# Side-chain swaps in a minibinder against a DUF3892 domain-containing protein

A threonine near the start of a helix is the most distinctive residue of this site on the target, a DUF3892 domain-containing protein. It offers a binder both a hydroxyl for hydrogen bonding and a methyl group for nonpolar contact.

Target sequence: MSERKQISCINKNDRSSAYERIASVGGTHNGLRWKLSLSTAILAIENKTSSFYTSVGGHVRNVIVSTRNGVKYLKTEADHDTPDNLLSLPECP

Starting minibinder, 67 residues: QFLSSFSESERKVLYEFFNENISWFIKSPEQARSLFFEMARAVKGKSESEKEILKKVFLAKARRLAQ

Structure prediction before any mutation:
Amino acid sequence: MSERKQISCINKNDRSSAYERIASVGGTHNGLRWKLSLSTAILAIENKTSSFYTSVGGHVRNVIVSTRNGVKYLKTEADHDTPDNLLSLPECP
Amino acid sequence: QFLSSFSESERKVLYEFFNENISWFIKSPEQARSLFFEMARAVKGKSESEKEILKKVFLAKARRLAQ
């Protein structure tokens, strides 16, 4: 069974491409702060050891792995293409 | 040896992966070594909690590939 965790924050890098701007994702799970690099979060989704969602304004959205020009990134299922819903989250502490 | 540049905690999770998959390393050494090196690259420089998550990830992947 994969663990289902809420992403409530991200850390951004300074890259100009929105597809590459998320460096880390994080949140609180069972009362404890957690944070993962983007690459670890992608591996966890792909290997079914974790699944992630966002919950903003009462809207729960699954986080999925997508690919652009052969490069993997995360977005919500509600995002058209760029990971705009994730990019709108606050910075992780 | 290859692992000398890794920290003790990085080596620990890599040894655990190897020990959990000894029969696969014997049966399909090329495939098992390829995944081991992928894991080594992934754990390098990661926090303790992230290395534990990565260990679970690579054990799940090894189980799938060894089928």

All structures and binding effects here are model predictions, and experiments might show something different.

The binder meets the site with its third helix. Its Glu50 and Leu54 converge on that threonine, Thr40, while its Ile53 lies against target Leu36. Farther along, binder Val57, Phe58, Lys61 and Arg64 face a patch formed by target Leu43, Ala44, Asn47 and Thr49. Each mutant is made from the best design so far, the incumbent, and compared with it.

## Phe58 to Asp

The predicted verdict on Phe58 to Asp is that it strongly destabilizes binding. The binder's aromatic ring rests against target Leu43, whereas the mutant cannot be placed reliably on the target. A charge beside leucine is probably costly, and aspartate may also weaken the binder's helix. The starting design remains the incumbent.

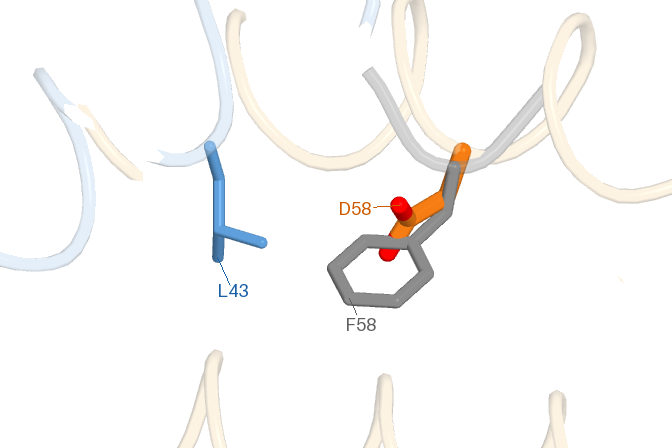
Phe58 to Asp, overlaid on the incumbent's pose near target Leu43, with the old side chain gray, the new one orange and target residues blue. Here and below, any dashes link polar atoms that lie close in one sampled model; a bond that most other predictions lack is treated as absent in the text.

## Leu54 to Asn

Binding-wise, the Leu54 to Asn mutant is predicted to be severely impaired. Leucine sits against target Thr40, and with asparagine no dependable complex emerges. The two side chains are similar in size, which suggests that a polar amide is a poor substitute for nonpolar contact here. Leu54 stays.

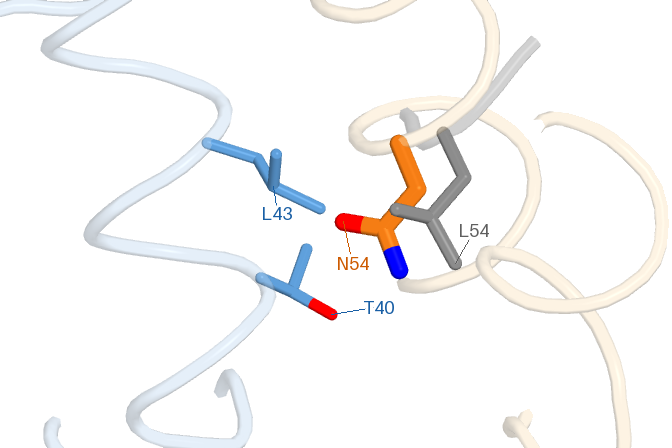
Leu54 to Asn, overlaid on the incumbent's pose beside target Thr40 and Leu43.

## Ile53 to Met

Scoring Ile53 to Met suggests poorer predicted binding to the target. Methionine keeps isoleucine's contact with target Leu36 and also reaches Thr40, while binder Glu50 gains packing against target Ser37. The added contacts do not explain the decline, though holding a flexible chain in place may have a cost. The swap is dropped.

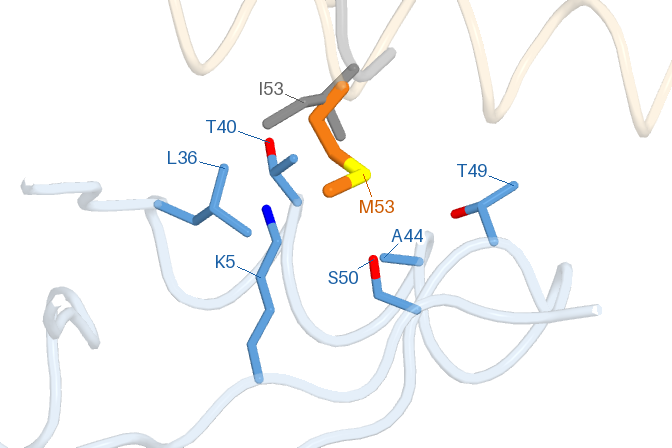
Ile53 to Met among target Lys5, Leu36, Thr40, Ala44, Thr49 and Ser50.

## Ile53 to Val

Our model estimates that Ile53 to Val boosts binding. Valine is one carbon smaller, has the same branching next to the backbone and still touches target Leu36. It may fit more easily, although the unchanged contact leaves the reason uncertain. The Val53 mutant becomes the incumbent.

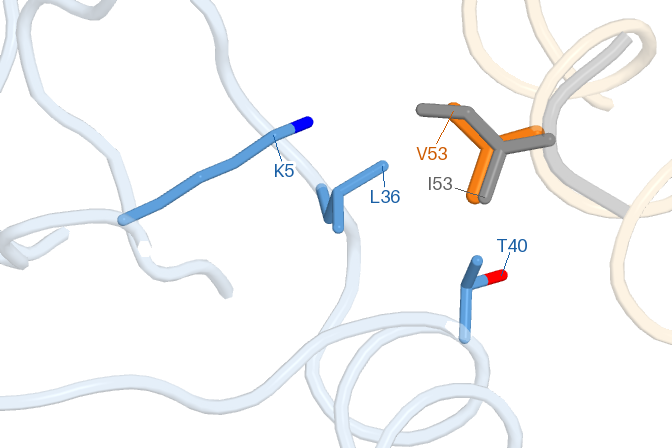
Ile53 to Val beside target Lys5, Leu36 and Thr40.

## Glu52 to Ser

For Glu52 to Ser, the computed verdict is roughly neutral for binding. The position lies on the binder's third helix, but neither side chain makes lasting contact with the target, so the lost charge probably matters little to the interface. The incumbent keeps Glu52.

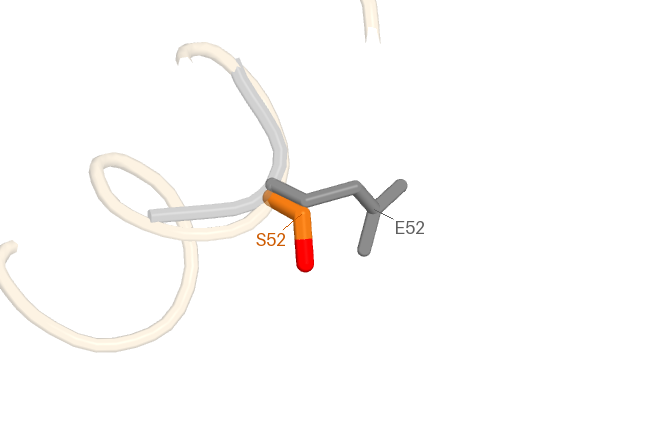
Glu52 to Ser, with no target residue near enough to draw.

## Val57 to Glu

In modelled binding, the Val57 to Glu mutant is greatly impaired. Valine nestles among target Leu43, Ala44, Asn47 and Thr49. Glutamate still lies against Leu43, Ala44 and Thr49 and forms hydrogen bonds with Asn47 and Thr49, while binder Lys61 loses its contact with Asn47. The new bonds probably cannot repay the cost of stripping water from a carboxylate in this partly nonpolar patch. Val57 is retained.

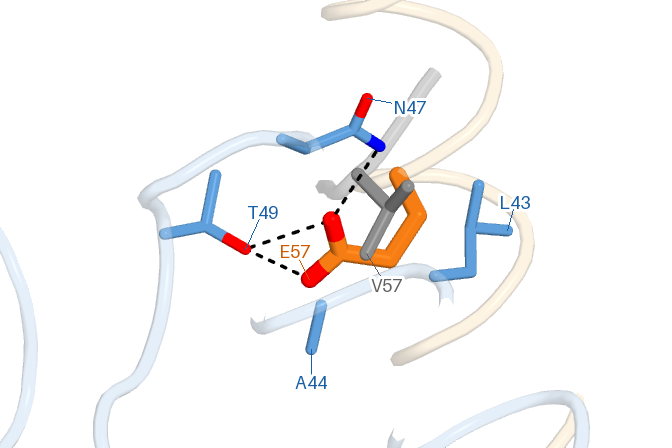
Val57 to Glu among target Leu43, Ala44, Asn47 and Thr49.

## Glu50 to Asp

Scoring Glu50 to Asp points to better predicted binding. Like glutamate, aspartate touches target Leu36 and Thr40 and hydrogen bonds to the Ser37 backbone and the Ser37 and Thr40 side chains. Acidic groups suit the start of a helix, and the shorter chain may make these bonds with less loss of freedom.

Elsewhere, binder Phe58 and Lys61 lose their packing against target Leu43 and Asn47, respectively. Even so, this mutant takes over as incumbent, carrying both Asp50 and Val53.

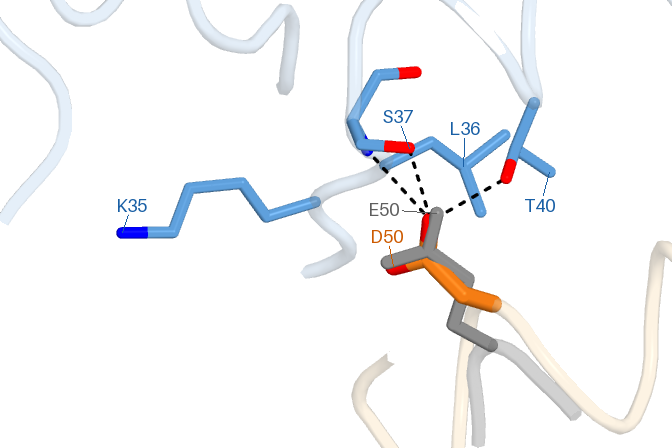
Glu50 to Asp beside target Lys35, Leu36, Ser37 and Thr40.

## Lys61 to Met

By our model's estimate, Lys61 to Met sharply diminishes binding. The binder's lysine now only grazes target Asn47, yet the methionine mutant has no convincing bound arrangement. So faint a contact does not account for so large an effect. Lys61 stays.

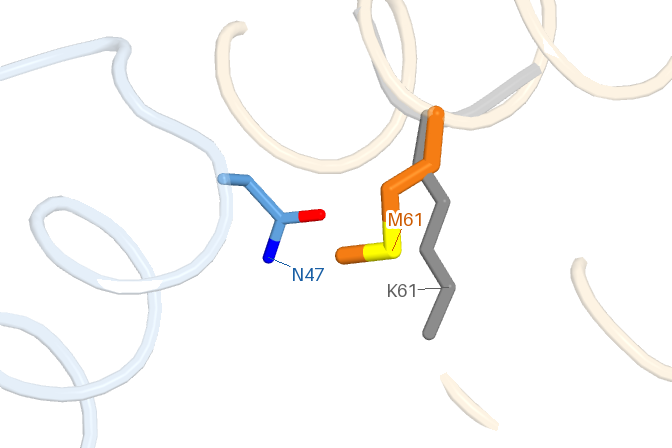
Lys61 to Met, overlaid on the incumbent's pose near target Asn47.

## Lys56 to Glu

The swap of Lys56 to Glu is predicted to be destabilizing for binding. Either side chain merely brushes target Thr49, so direct contacts offer no explanation. Reversing the charge may upset the electrostatics of the binder's helix, where Glu52 lies a turn away. The incumbent stands.

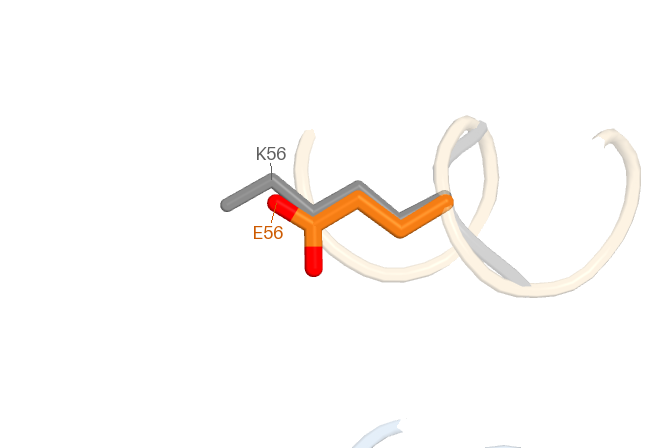
Lys56 to Glu, with no target residue within drawing range.

## Leu54 to Met

Binding-wise, the Leu54 to Met mutant is expected to be much worse. Both side chains are nonpolar and both contact target Thr40, so the loss is not evident from contacts alone. Leucine's branched shape may provide a fit that the linear methionine cannot reproduce. The swap is discarded.

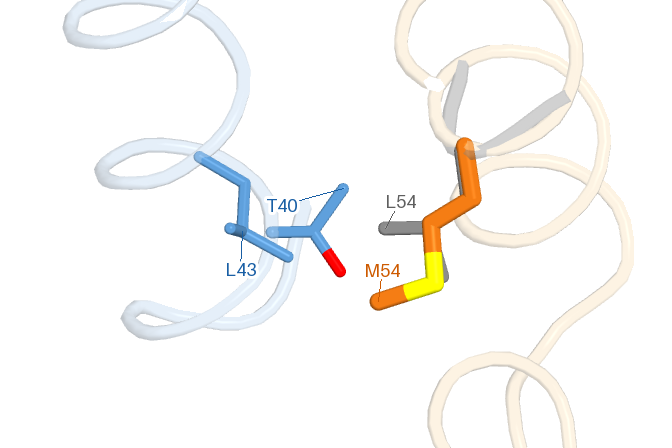
Leu54 to Met beside target Thr40 and Leu43.

## Leu54 to Phe

Scoring Leu54 to Phe suggests far poorer modelled binding. Where leucine lies against target Thr40, the larger ring leaves the binder without a trustworthy placement. Taken with asparagine and methionine, this implies that the position depends on size and shape as well as nonpolar character. The incumbent keeps Leu54.

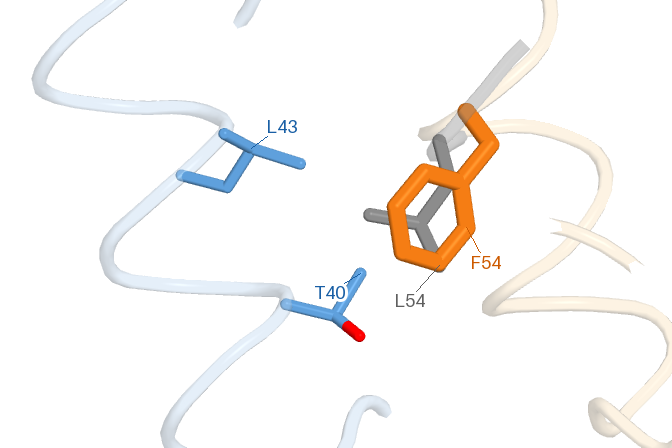
Leu54 to Phe beside target Thr40 and Leu43.

## Val57 to Trp

Our model estimates that Val57 to Trp greatly diminishes binding. Valine's seat among target Leu43, Ala44, Asn47 and Thr49 gives way to an uncertain complex. The bulky indole probably cannot fit where the two helices approach closely. Val57 remains.

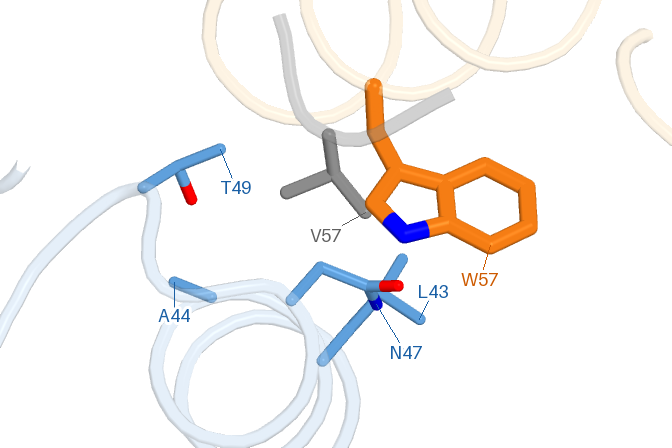
Val57 to Trp with target Leu43, Ala44, Asn47 and Thr49.

## Lys61 to Pro

The computed verdict on Lys61 to Pro is strongly destabilizing for binding. Lysine makes only glancing contact with target Asn47, and the mutant cannot be positioned with confidence. Proline disrupts helices, but methionine also fares badly here, so losing lysine's charge or polarity may be the shared cause. The swap is not kept.

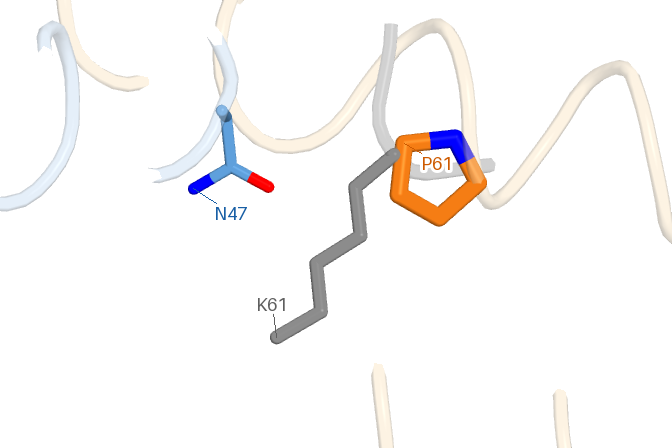
Lys61 to Pro, overlaid on the incumbent's pose near target Asn47.

## Val53 to Glu

In predicted binding, the Val53 to Glu mutant is essentially unchanged. In the incumbent, valine touches target Leu36 and Thr40. Glutamate keeps both, reaches Ala44 and hydrogen bonds to target Thr49 and Ser50. Binder Lys56 and Lys61 also settle against target Thr49 and Asn47, respectively. The cost of confining a long, charged side chain may cancel these gains, and the incumbent keeps Val53.

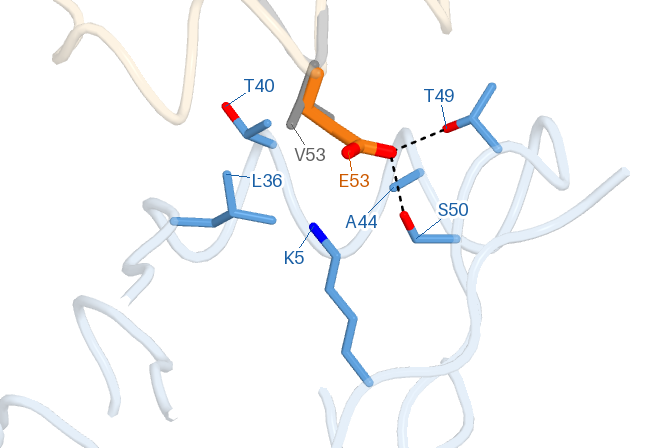
Val53 to Glu among target Lys5, Leu36, Thr40, Ala44, Thr49 and Ser50.

## Gln31 to Glu

Scoring Gln31 to Glu suggests about the same predicted binding. The position is on the binder's second helix, and neither the amide nor the acid engages the target steadily, which probably explains the indifference. Gln31 stays.

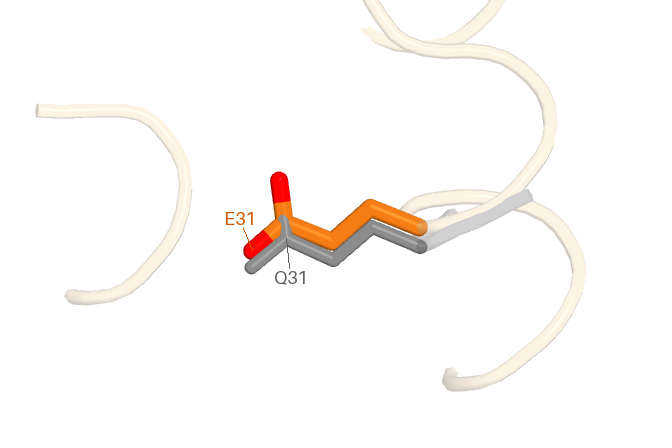
Gln31 to Glu, with no target residue close enough to show.

## Ser23 to Glu

Our model estimates that Ser23 to Glu leaves binding about where it is. Neither residue has a persistent target contact from this spot on the binder's first helix, so the added length and charge appear to be tolerated. The incumbent is unchanged.

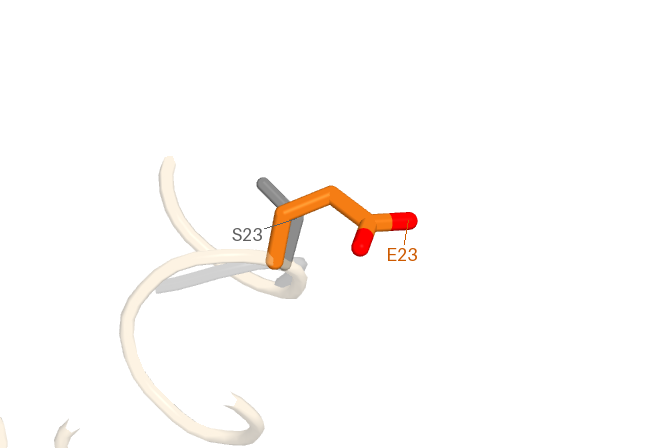
Ser23 to Glu, with no target residue near enough to appear.

## Asp50 to Leu

For Asp50 to Leu, the predicted verdict is a severe destabilization of binding. Aspartate hydrogen bonds to target Ser37 and Thr40, and the leucine mutant has no well-defined place on the target. Leucine is branched much like aspartate but its side chain cannot accept hydrogen bonds, which points to those bonds as the likely loss. Asp50 is retained.

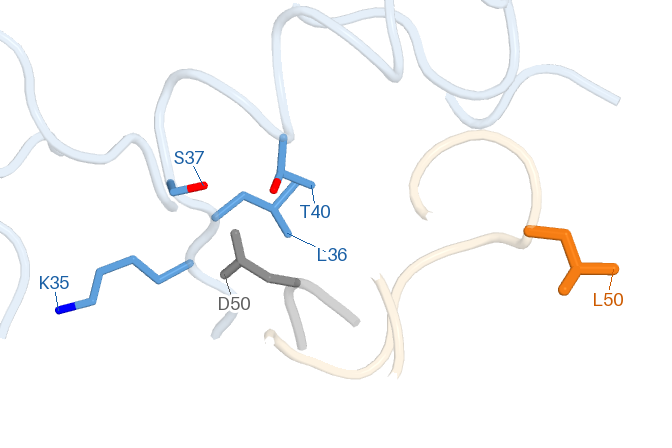
Asp50 to Leu, overlaid on the incumbent's pose beside target Lys35, Leu36, Ser37 and Thr40.

## Asp50 to Phe

Binding-wise, the Asp50 to Phe mutant is computed to be heavily impaired. A ring might in principle pack against target Leu36, as aspartate does, but no reliable complex results. Like leucine, phenylalanine presumably deprives target Ser37 and Thr40 of their polar partner, and it adds bulk too. The swap is dropped.

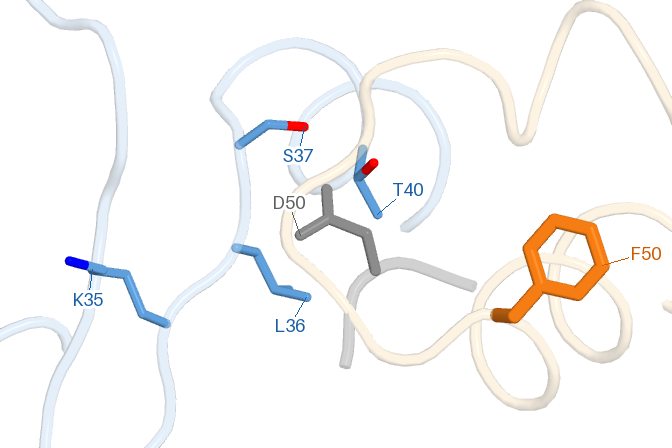
Asp50 to Phe, overlaid on the incumbent's pose beside target Lys35, Leu36, Ser37 and Thr40.

## The resulting design: Ile53 to Val with Glu50 to Asp

The best design overall carries Ile53 to Val and Glu50 to Asp, each of which trims one carbon from a side chain. It is predicted to bind far better than the starting design, and its interface is modelled with confidence.

Final sequence: QFLSSFSESERKVLYEFFNENISWFIKSPEQARSLFFEMARAVKGKSESDKEVLKKVFLAKARRLAQ

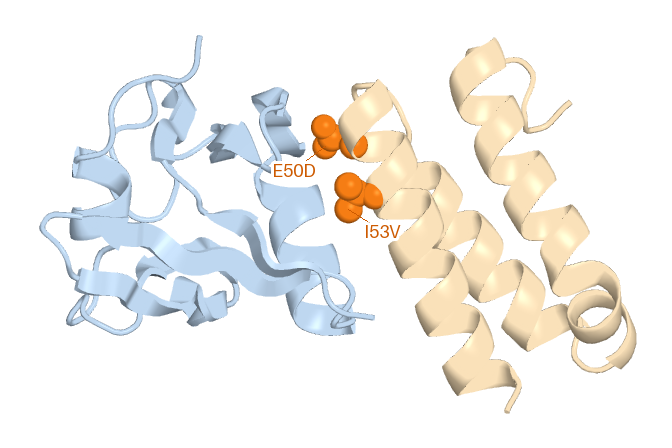
The whole final complex, with the target pale blue, the binder pale orange and the changed side chains, Asp50 and Val53, as orange spheres.

## What this target wants from a binder

The predictions favor a helix that presents one polar anchor followed by a compact nonpolar ridge. The anchor is an acid at binder position 50, preferably aspartate, hydrogen bonded to target Ser37 and Thr40. The ridge comprises binder Val53 against target Leu36 and Thr40, binder Leu54 against Thr40, and binder Val57 among target Leu43, Ala44, Asn47 and Thr49. Position 53 has some latitude, since glutamate does about as well as valine, though isoleucine and methionine do worse.

At the edges, binder Lys46 touches target Ser37 and binder Arg64 hydrogen bonds to target Asn47, although no swap tests either. The predictions also favor keeping binder Lys56, Phe58 and Lys61 over the replacements tried, despite their scant contact in the final complex. The swaps at positions 23, 31 and 52, off the interface, make little difference.

The changes to avoid are nonpolar residues at 50, departures from leucine at 54, and an acid or a large ring at 57. Extra contacts alone are a poor guide at this site, where the predicted gains come from shorter side chains that preserve the existing chemistry.